# Designing a nanobody against a TFIIB-type domain-containing protein

The target is a TFIIB-type domain-containing protein.

Target sequence: MSEKMSVERAAGILDPRHRERYESLAAVEDACSMGRDALLLRIPRSPYPDGDKSILSCPNCGSGEYLHNQDEAENTFCGQCGQAILWED

Starting nanobody, numbered sequentially along the chain: QVQLAESGGGLVQPGGSLRLSCSASGGIFSNYRMGWYRQAPGKQRELVASISAYEGGYTNYADSVKGRFTISRDNVEKRVYLEMNNLKPEDTAVYYCNARRILDDYWGQGTQVTVSS

The two are predicted to dock like this:
Amino acid sequence: MSEKMSVERAAGILDPRHRERYESLAAVEDACSMGRDALLLRIPRSPYPDGDKSILSCPNCGSGEYLHNQDEAENTFCGQCGQAILWED
Amino acid sequence: QVQLAESGGGLVQPGGSLRLSCSASGGIFSNYRMGWYRQAPGKQRELVASISAYEGGYTNYADSVKGRFTISRDNVEKRVYLEMNNLKPEDTAVYYCNARRILDDYWGQGTQVTVSS
Repeated sequence: MSEKMSVERAAGILDPRHRERYESLAAVEDACSMGRDALLLRIPRSPYPDGDKSILSCPNCGSGEYLHNQDEAENTFCGQCGQAILWED
Repeated sequence: QVQLAESGGGLVQPGGSLRLSCSASGGIFSNYRMGWYRQAPGKQRELVASISAYEGGYTNYADSVKGRFTISRDNVEKRVYLEMNNLKPEDTAVYYCNARRILDDYWGQGTQVTVSS
């Protein structure tokens, strides 16, 4: 499927009580793929690419601009892409 | 699934320039963080430069290449570039293109860069 499915449509398809007759598995596969990506972003990942603590950036989108709020506090999630961030001791 | 192909490597004299290109196929390109890595004989692969997903507004460089190398991306053509200037013998390595997103981690086959007088 070349067109991007909406988040709302995908969430509806993934509801275990959803009842729909599909002409192919494509819609279900797209919804599953979108749901998997969303869940994987919730797995915390280090903000230090390749373990190099001199480089600070989101492990998903690569930006360093969205890892702290305006008060310099560490964000639990990257503000650009929603990736959960694992801040080490 | 993303497939990456590097080009532009070769033999160059110290102080010379090369431009590496990496083309991507088989997926959405714009949502990947792109990077160039290199591996010299007997050494571990190391990051050379990276560029953030989407507009590519955030770049990182290894200290050894800052001011000499520039990474850029073209989301329309699905390409990432590494402009290498003032090349030194210590830049000699196989250079790899990398694409990362979530748990996806794709690599090209590599292109040899040799800087020798």

Every structure and effect described here is computed, and none comes from a binding experiment.

## The CDR2 and CDR3 loops

The starting nanobody is the working design until something beats it, and its first changes are A53L and L103I. In CDR2, A53 sits against target C61, their backbones hydrogen bonded, while L103 in CDR3 touches target L40. Predicted binding is sharply reduced. No reliable pose emerges, perhaps because leucine is too bulky for such a close backbone approach.

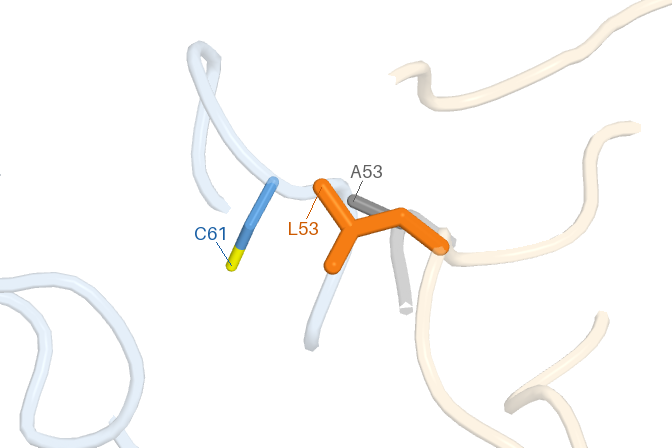
A53L beside target C61, with the old side chain gray, the new one orange and target residues blue. These views use one predicted model apiece and draw its polar contacts as dashes; the text follows the consensus of the predictions, so the two can differ.

Next come Y58K and R100Y. Y58 in CDR2 lies across target S63, G64 and E65, and R100 in CDR3 forms a salt bridge with target D50. The pair is predicted to be strongly deleterious. The model cannot place the binder confidently, and losing either the flat ring or the charge pairing could be why.

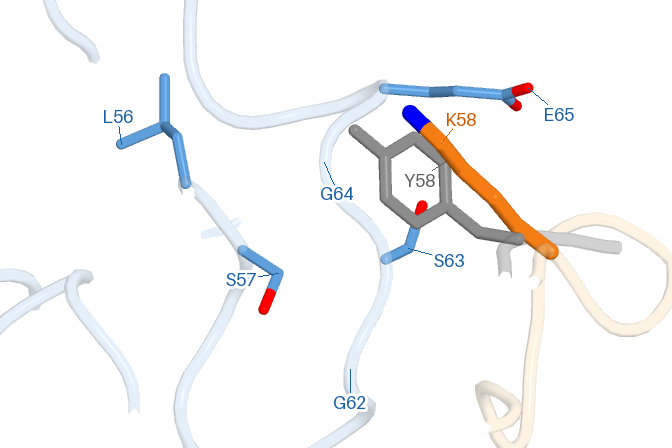
Y58K overlaid on the working design's pose, near target S63, G64 and E65.

S52N alters a CDR2 serine resting on target G62 and S63. It comes with I102L in CDR3, where isoleucine contacts target D37, L40 and L41 and its backbone hydrogen bonds to target R45 and N60. Predicted affinity is lower. L102 keeps those contacts, but the pose shifts: N52 only grazes the target, binder Y37 loses target D50, and binder Y54 settles against target C61 and C81. Asparagine may not fit where serine did.

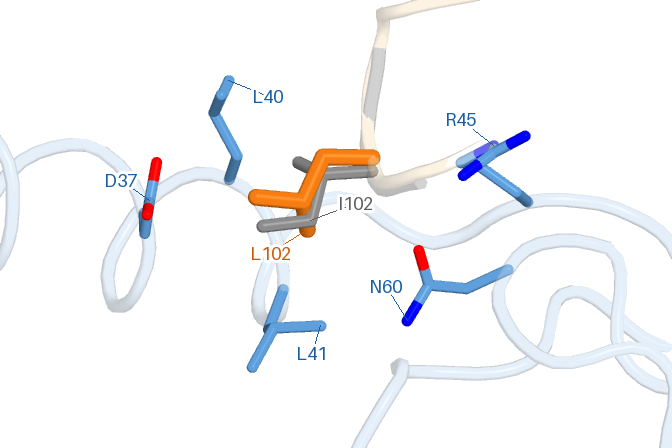
I102L among target D37, L40, L41, R45 and N60.

Y58S removes the ring from target S63 to E65, and R100H replaces the partner of target D50. Together they are predicted to destabilize the complex severely, leaving no dependable pose. Serine covers little surface, and histidine is shorter than arginine and usually uncharged.

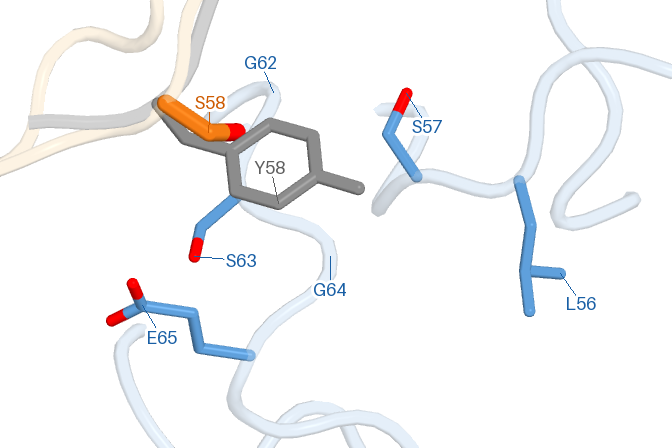
Y58S overlaid on the working design's pose, near target S63 to E65.

Y58M puts a flexible chain over that same stretch, while L103Y changes the residue touching target L40. Predicted binding drops steeply, and the pose is uncertain. Methionine may be a poor substitute for a rigid ring, though this design cannot separate the changes.

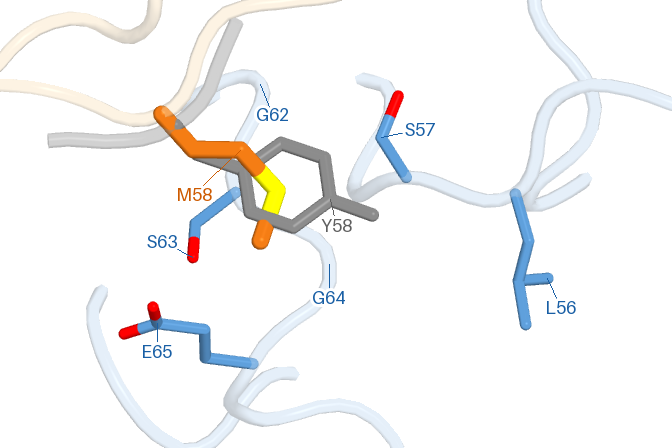
Y58M overlaid on the working design's pose, beside target G62 to E65.

S52D and Y58H alter the CDR2 side chains that together cover target G62 to E65. Predicted affinity is far lower, with no trustworthy pose. Aspartate would bring a charge into close quarters, and histidine's ring may be too small or polar.

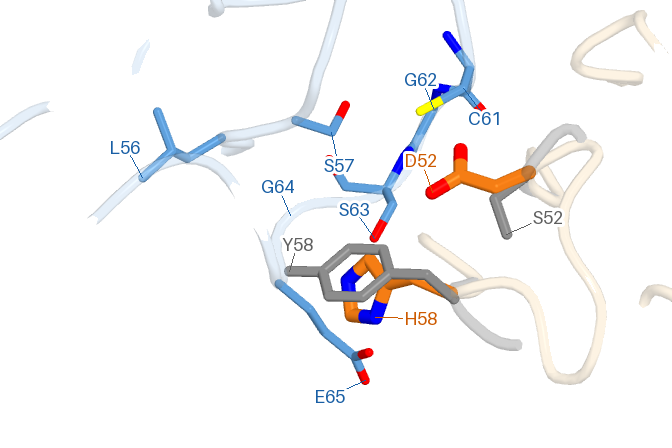
Y58H and S52D overlaid on the working design's pose, along target C61 to E65.

## CDR1 and the charged positions

R33L changes the CDR1 residue touching target G62, and A53W the alanine against target C61. The combination is predicted to be deleterious. The binder finds no convincing placement, plausibly because tryptophan crowds the backbone hydrogen bond.

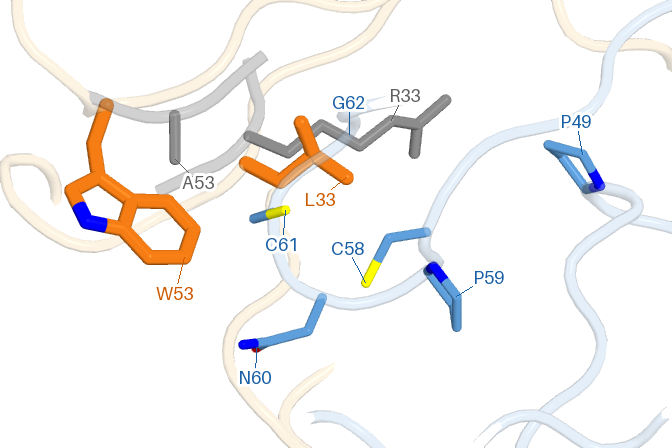
R33L and A53W near target P59 to G62.

R100H and R101E replace neighboring CDR3 arginines, which pair with target D50 and D37 respectively. Predicted binding is greatly reduced. No clear pose forms, as might be expected when one acid loses its partner and the other faces a like charge.

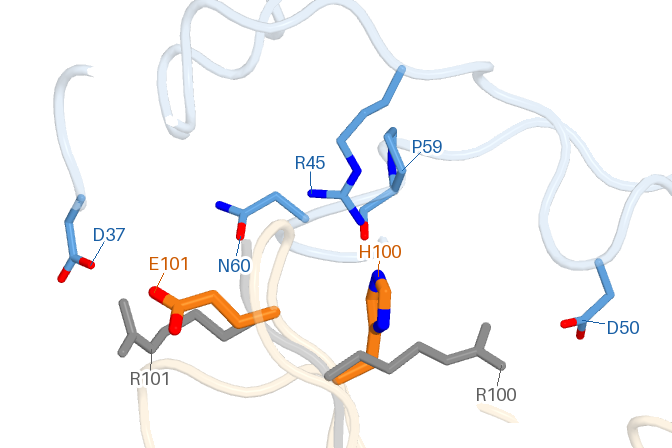
R101E and R100H overlaid on the working design's pose, near target D37 and D50.

R101T removes the charge facing target D37, and I102D replaces the side chain against target D37, L40 and L41. The changes are predicted to destabilize the complex heavily. The pose is unresolved, and an acid probably suits neither the target's leucines nor its aspartate.

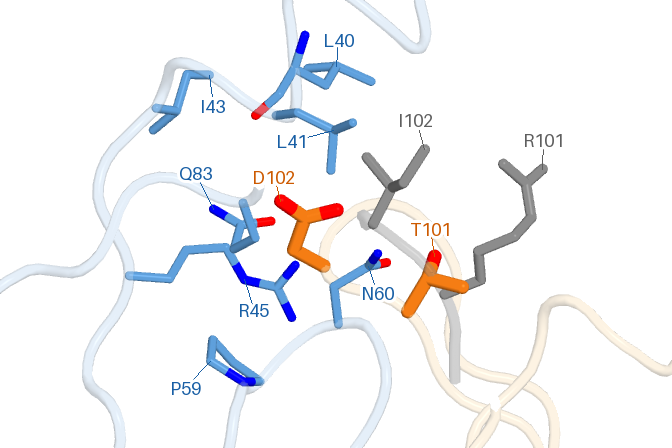
I102D and R101T overlaid on the working design's pose, near target L40, L41 and R45.

E55D shortens a CDR2 residue with no consistent target contact, and I102L returns to the site beside target D37, L40 and L41. Predicted binding is improved, making this the working design. D55 still has no lasting contact and L102 touches what isoleucine did, so their contacts do not explain the gain. Leucine is evidently tolerated, which points to S52N as the earlier liability.

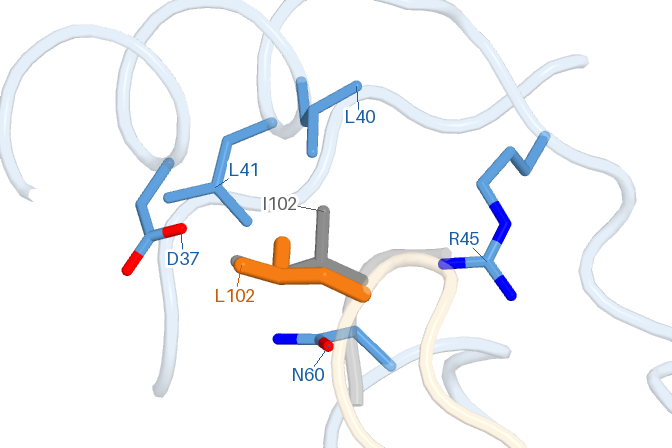
I102L beside target D37, L40, L41, R45 and N60.

R100K and R101N revisit the arginines paired with target D50 and D37. Predicted affinity falls a long way, and no pose is credible. Lysine keeps the charge but lacks arginine's broad hydrogen-bonding tip, while asparagine loses the charge altogether. Either could matter.

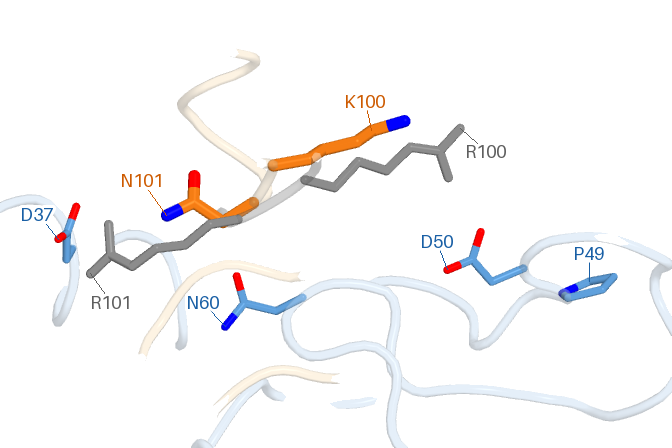
R100K and R101N near target D37 and D50.

## Around the target's C61 loop and L40 helix

R33L now joins L103Y. In the working design, R33 forms a salt bridge with target D50 and touches target C61 and G62, while L103 meets target L40. The pair is predicted to be beneficial and becomes the working design. L33 retains only G62, and L102 lets go of L40, but Y103 spans both L40 and target R45. That wider coverage may drive the gain. Both changes appeared in earlier losing designs, where their partners, A53W and Y58M, now look the likelier causes.

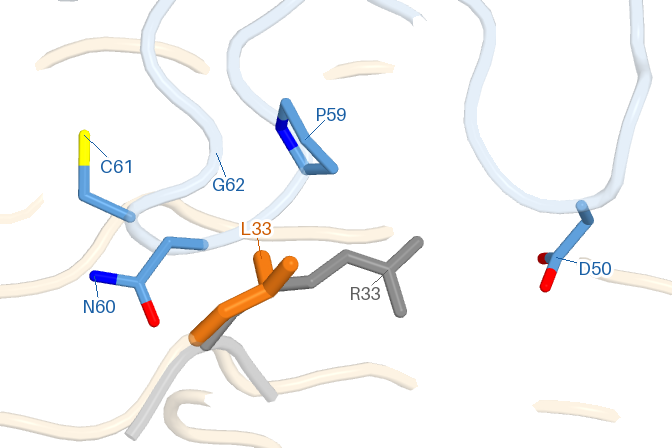
R33L near target D50, C61 and G62.

A53H and Y58N replace the alanine on target C61 and the ring on target S63 to E65. Predicted binding is much reduced. N58 hydrogen bonds to target S63 and Q80, but H53 has no stable contact, binder S52 leaves target G62 and S63, and binder E46 nears the like-charged target D52. New hydrogen bonds apparently cannot make up for the lost close fit.

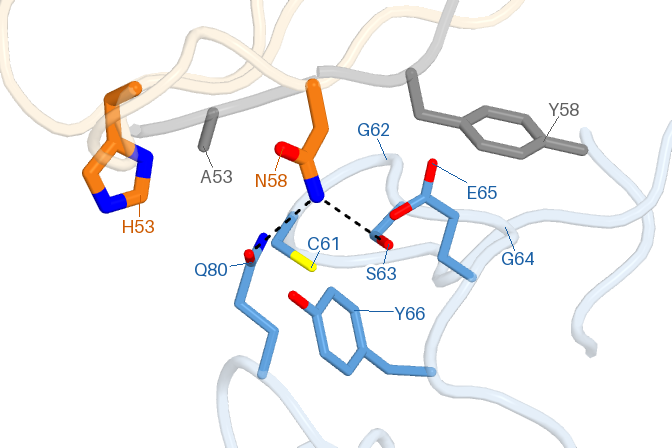
Y58N and A53H by target C61 to E65 and Q80.

S52Y and Y58I again alter the residues covering target G62 to E65. They are predicted to be highly deleterious, and the model settles on no firm pose. A ring probably overfills serine's space, while branched isoleucine lacks tyrosine's flat face.

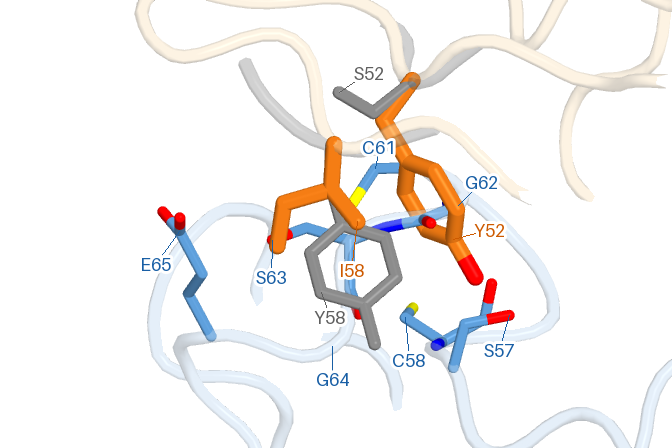
Y58I and S52Y overlaid on the working design's pose, along target C61 to E65.

L33D changes the leucine on target G62, and Y54L a CDR2 tyrosine resting on target Q80. Predicted affinity is much lower. The binder adopts a different pose, with D33 in a salt bridge to target R36 and L54 brushing target R36 and I43. An acid at 33 may be unwelcome near target D50.

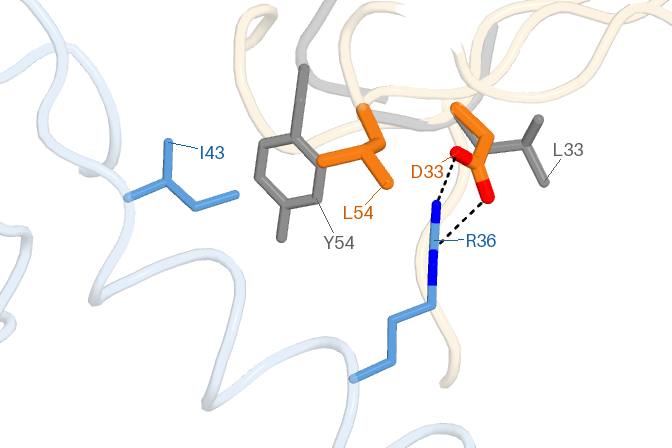
Y54L and L33D with the binders superimposed, near target R36 and I43.

L33M varies the contact with target G62, while G57F replaces a CDR2 glycine that skims target E65. The result is predicted to destabilize the complex substantially. M33 touches target C61 and G62, binder Y58 gains a hydrogen bond to the backbone of target L56, and F57 finds no regular partner. These contacts do not explain the loss, though the loop may need glycine's flexibility.

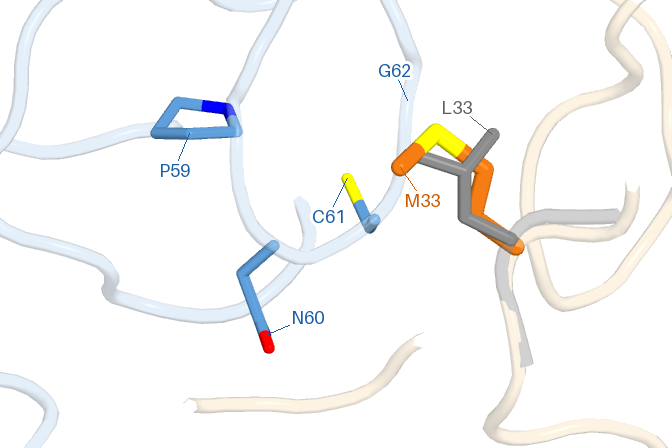
L33M beside target P59 to G62.

L33R restores arginine at target G62, and Y103F removes the hydroxyl from the ring on target L40 and R45. Predicted binding is essentially unchanged, so the working design stays. R33 regains target D50 and C61, and F103 keeps its predecessor's contacts while adding target I43. With arginine back and the improvement intact, the ring at 103 seems the likely source of the earlier gain.

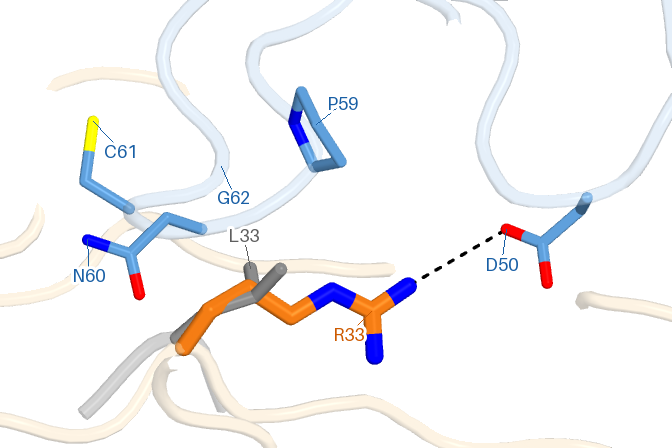
L33R near target D50, C61 and G62.

A53R and G57A enlarge the small residues beside target C61 and E65. Predicted affinity is far lower, with no well-defined pose. Crowding at 53 and stiffening at 57 are both plausible causes.

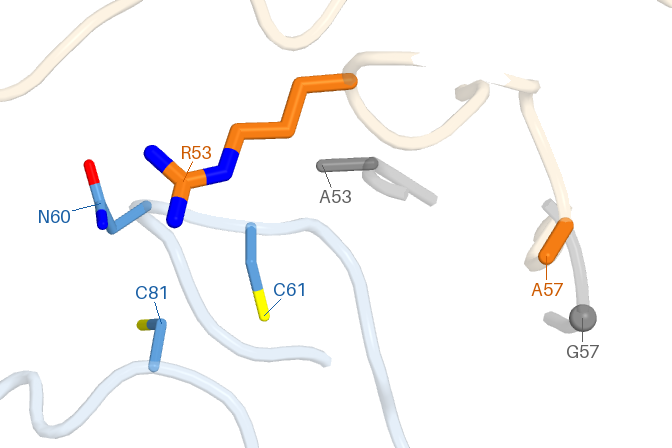
A53R and G57A near target N60, C61 and C81.

## What this target wants

The best design carries R33L, E55D, I102L and L103Y. Its predicted binding is greatly improved over the start, and its modelled interface is moderately confident.

Final sequence: QVQLAESGGGLVQPGGSLRLSCSASGGIFSNYLMGWYRQAPGKQRELVASISAYDGGYTNYADSVKGRFTISRDNVEKRVYLEMNNLKPEDTAVYYCNARRLYDDYWGQGTQVTVSS

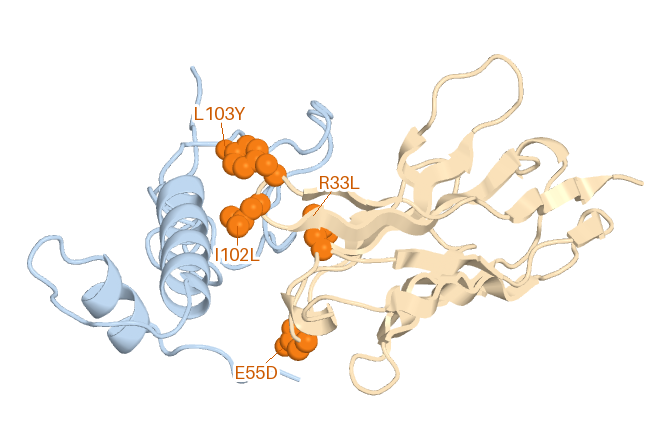
The final complex, with the target pale blue, the binder pale orange and the changed side chains as orange spheres.

Because changes came in pairs, the preferences at single positions are inferences. In CDR2, the predictions favor small S52 and A53 against target C61 to S63, glycine at 57, and tyrosine at 58 across target S63 to E65. Binder Y54 on target Q80 is retained, as are the framework contacts of Y37 with target D50 and N60 with target I55.

In CDR3, they favor arginines at 100 and 101 for target D50 and D37. Position 102 suits leucine or isoleucine against the target helix, with its backbone bonded to target R45 and N60, and 103 suits an aromatic ring over target L40 and R45. In CDR1, position 33 accepts leucine or arginine.

The predictions argue against enlarging 52, 53 or 57, replacing Y58 or either of those CDR3 arginines, and placing acids at 33, 52, 101 or 102.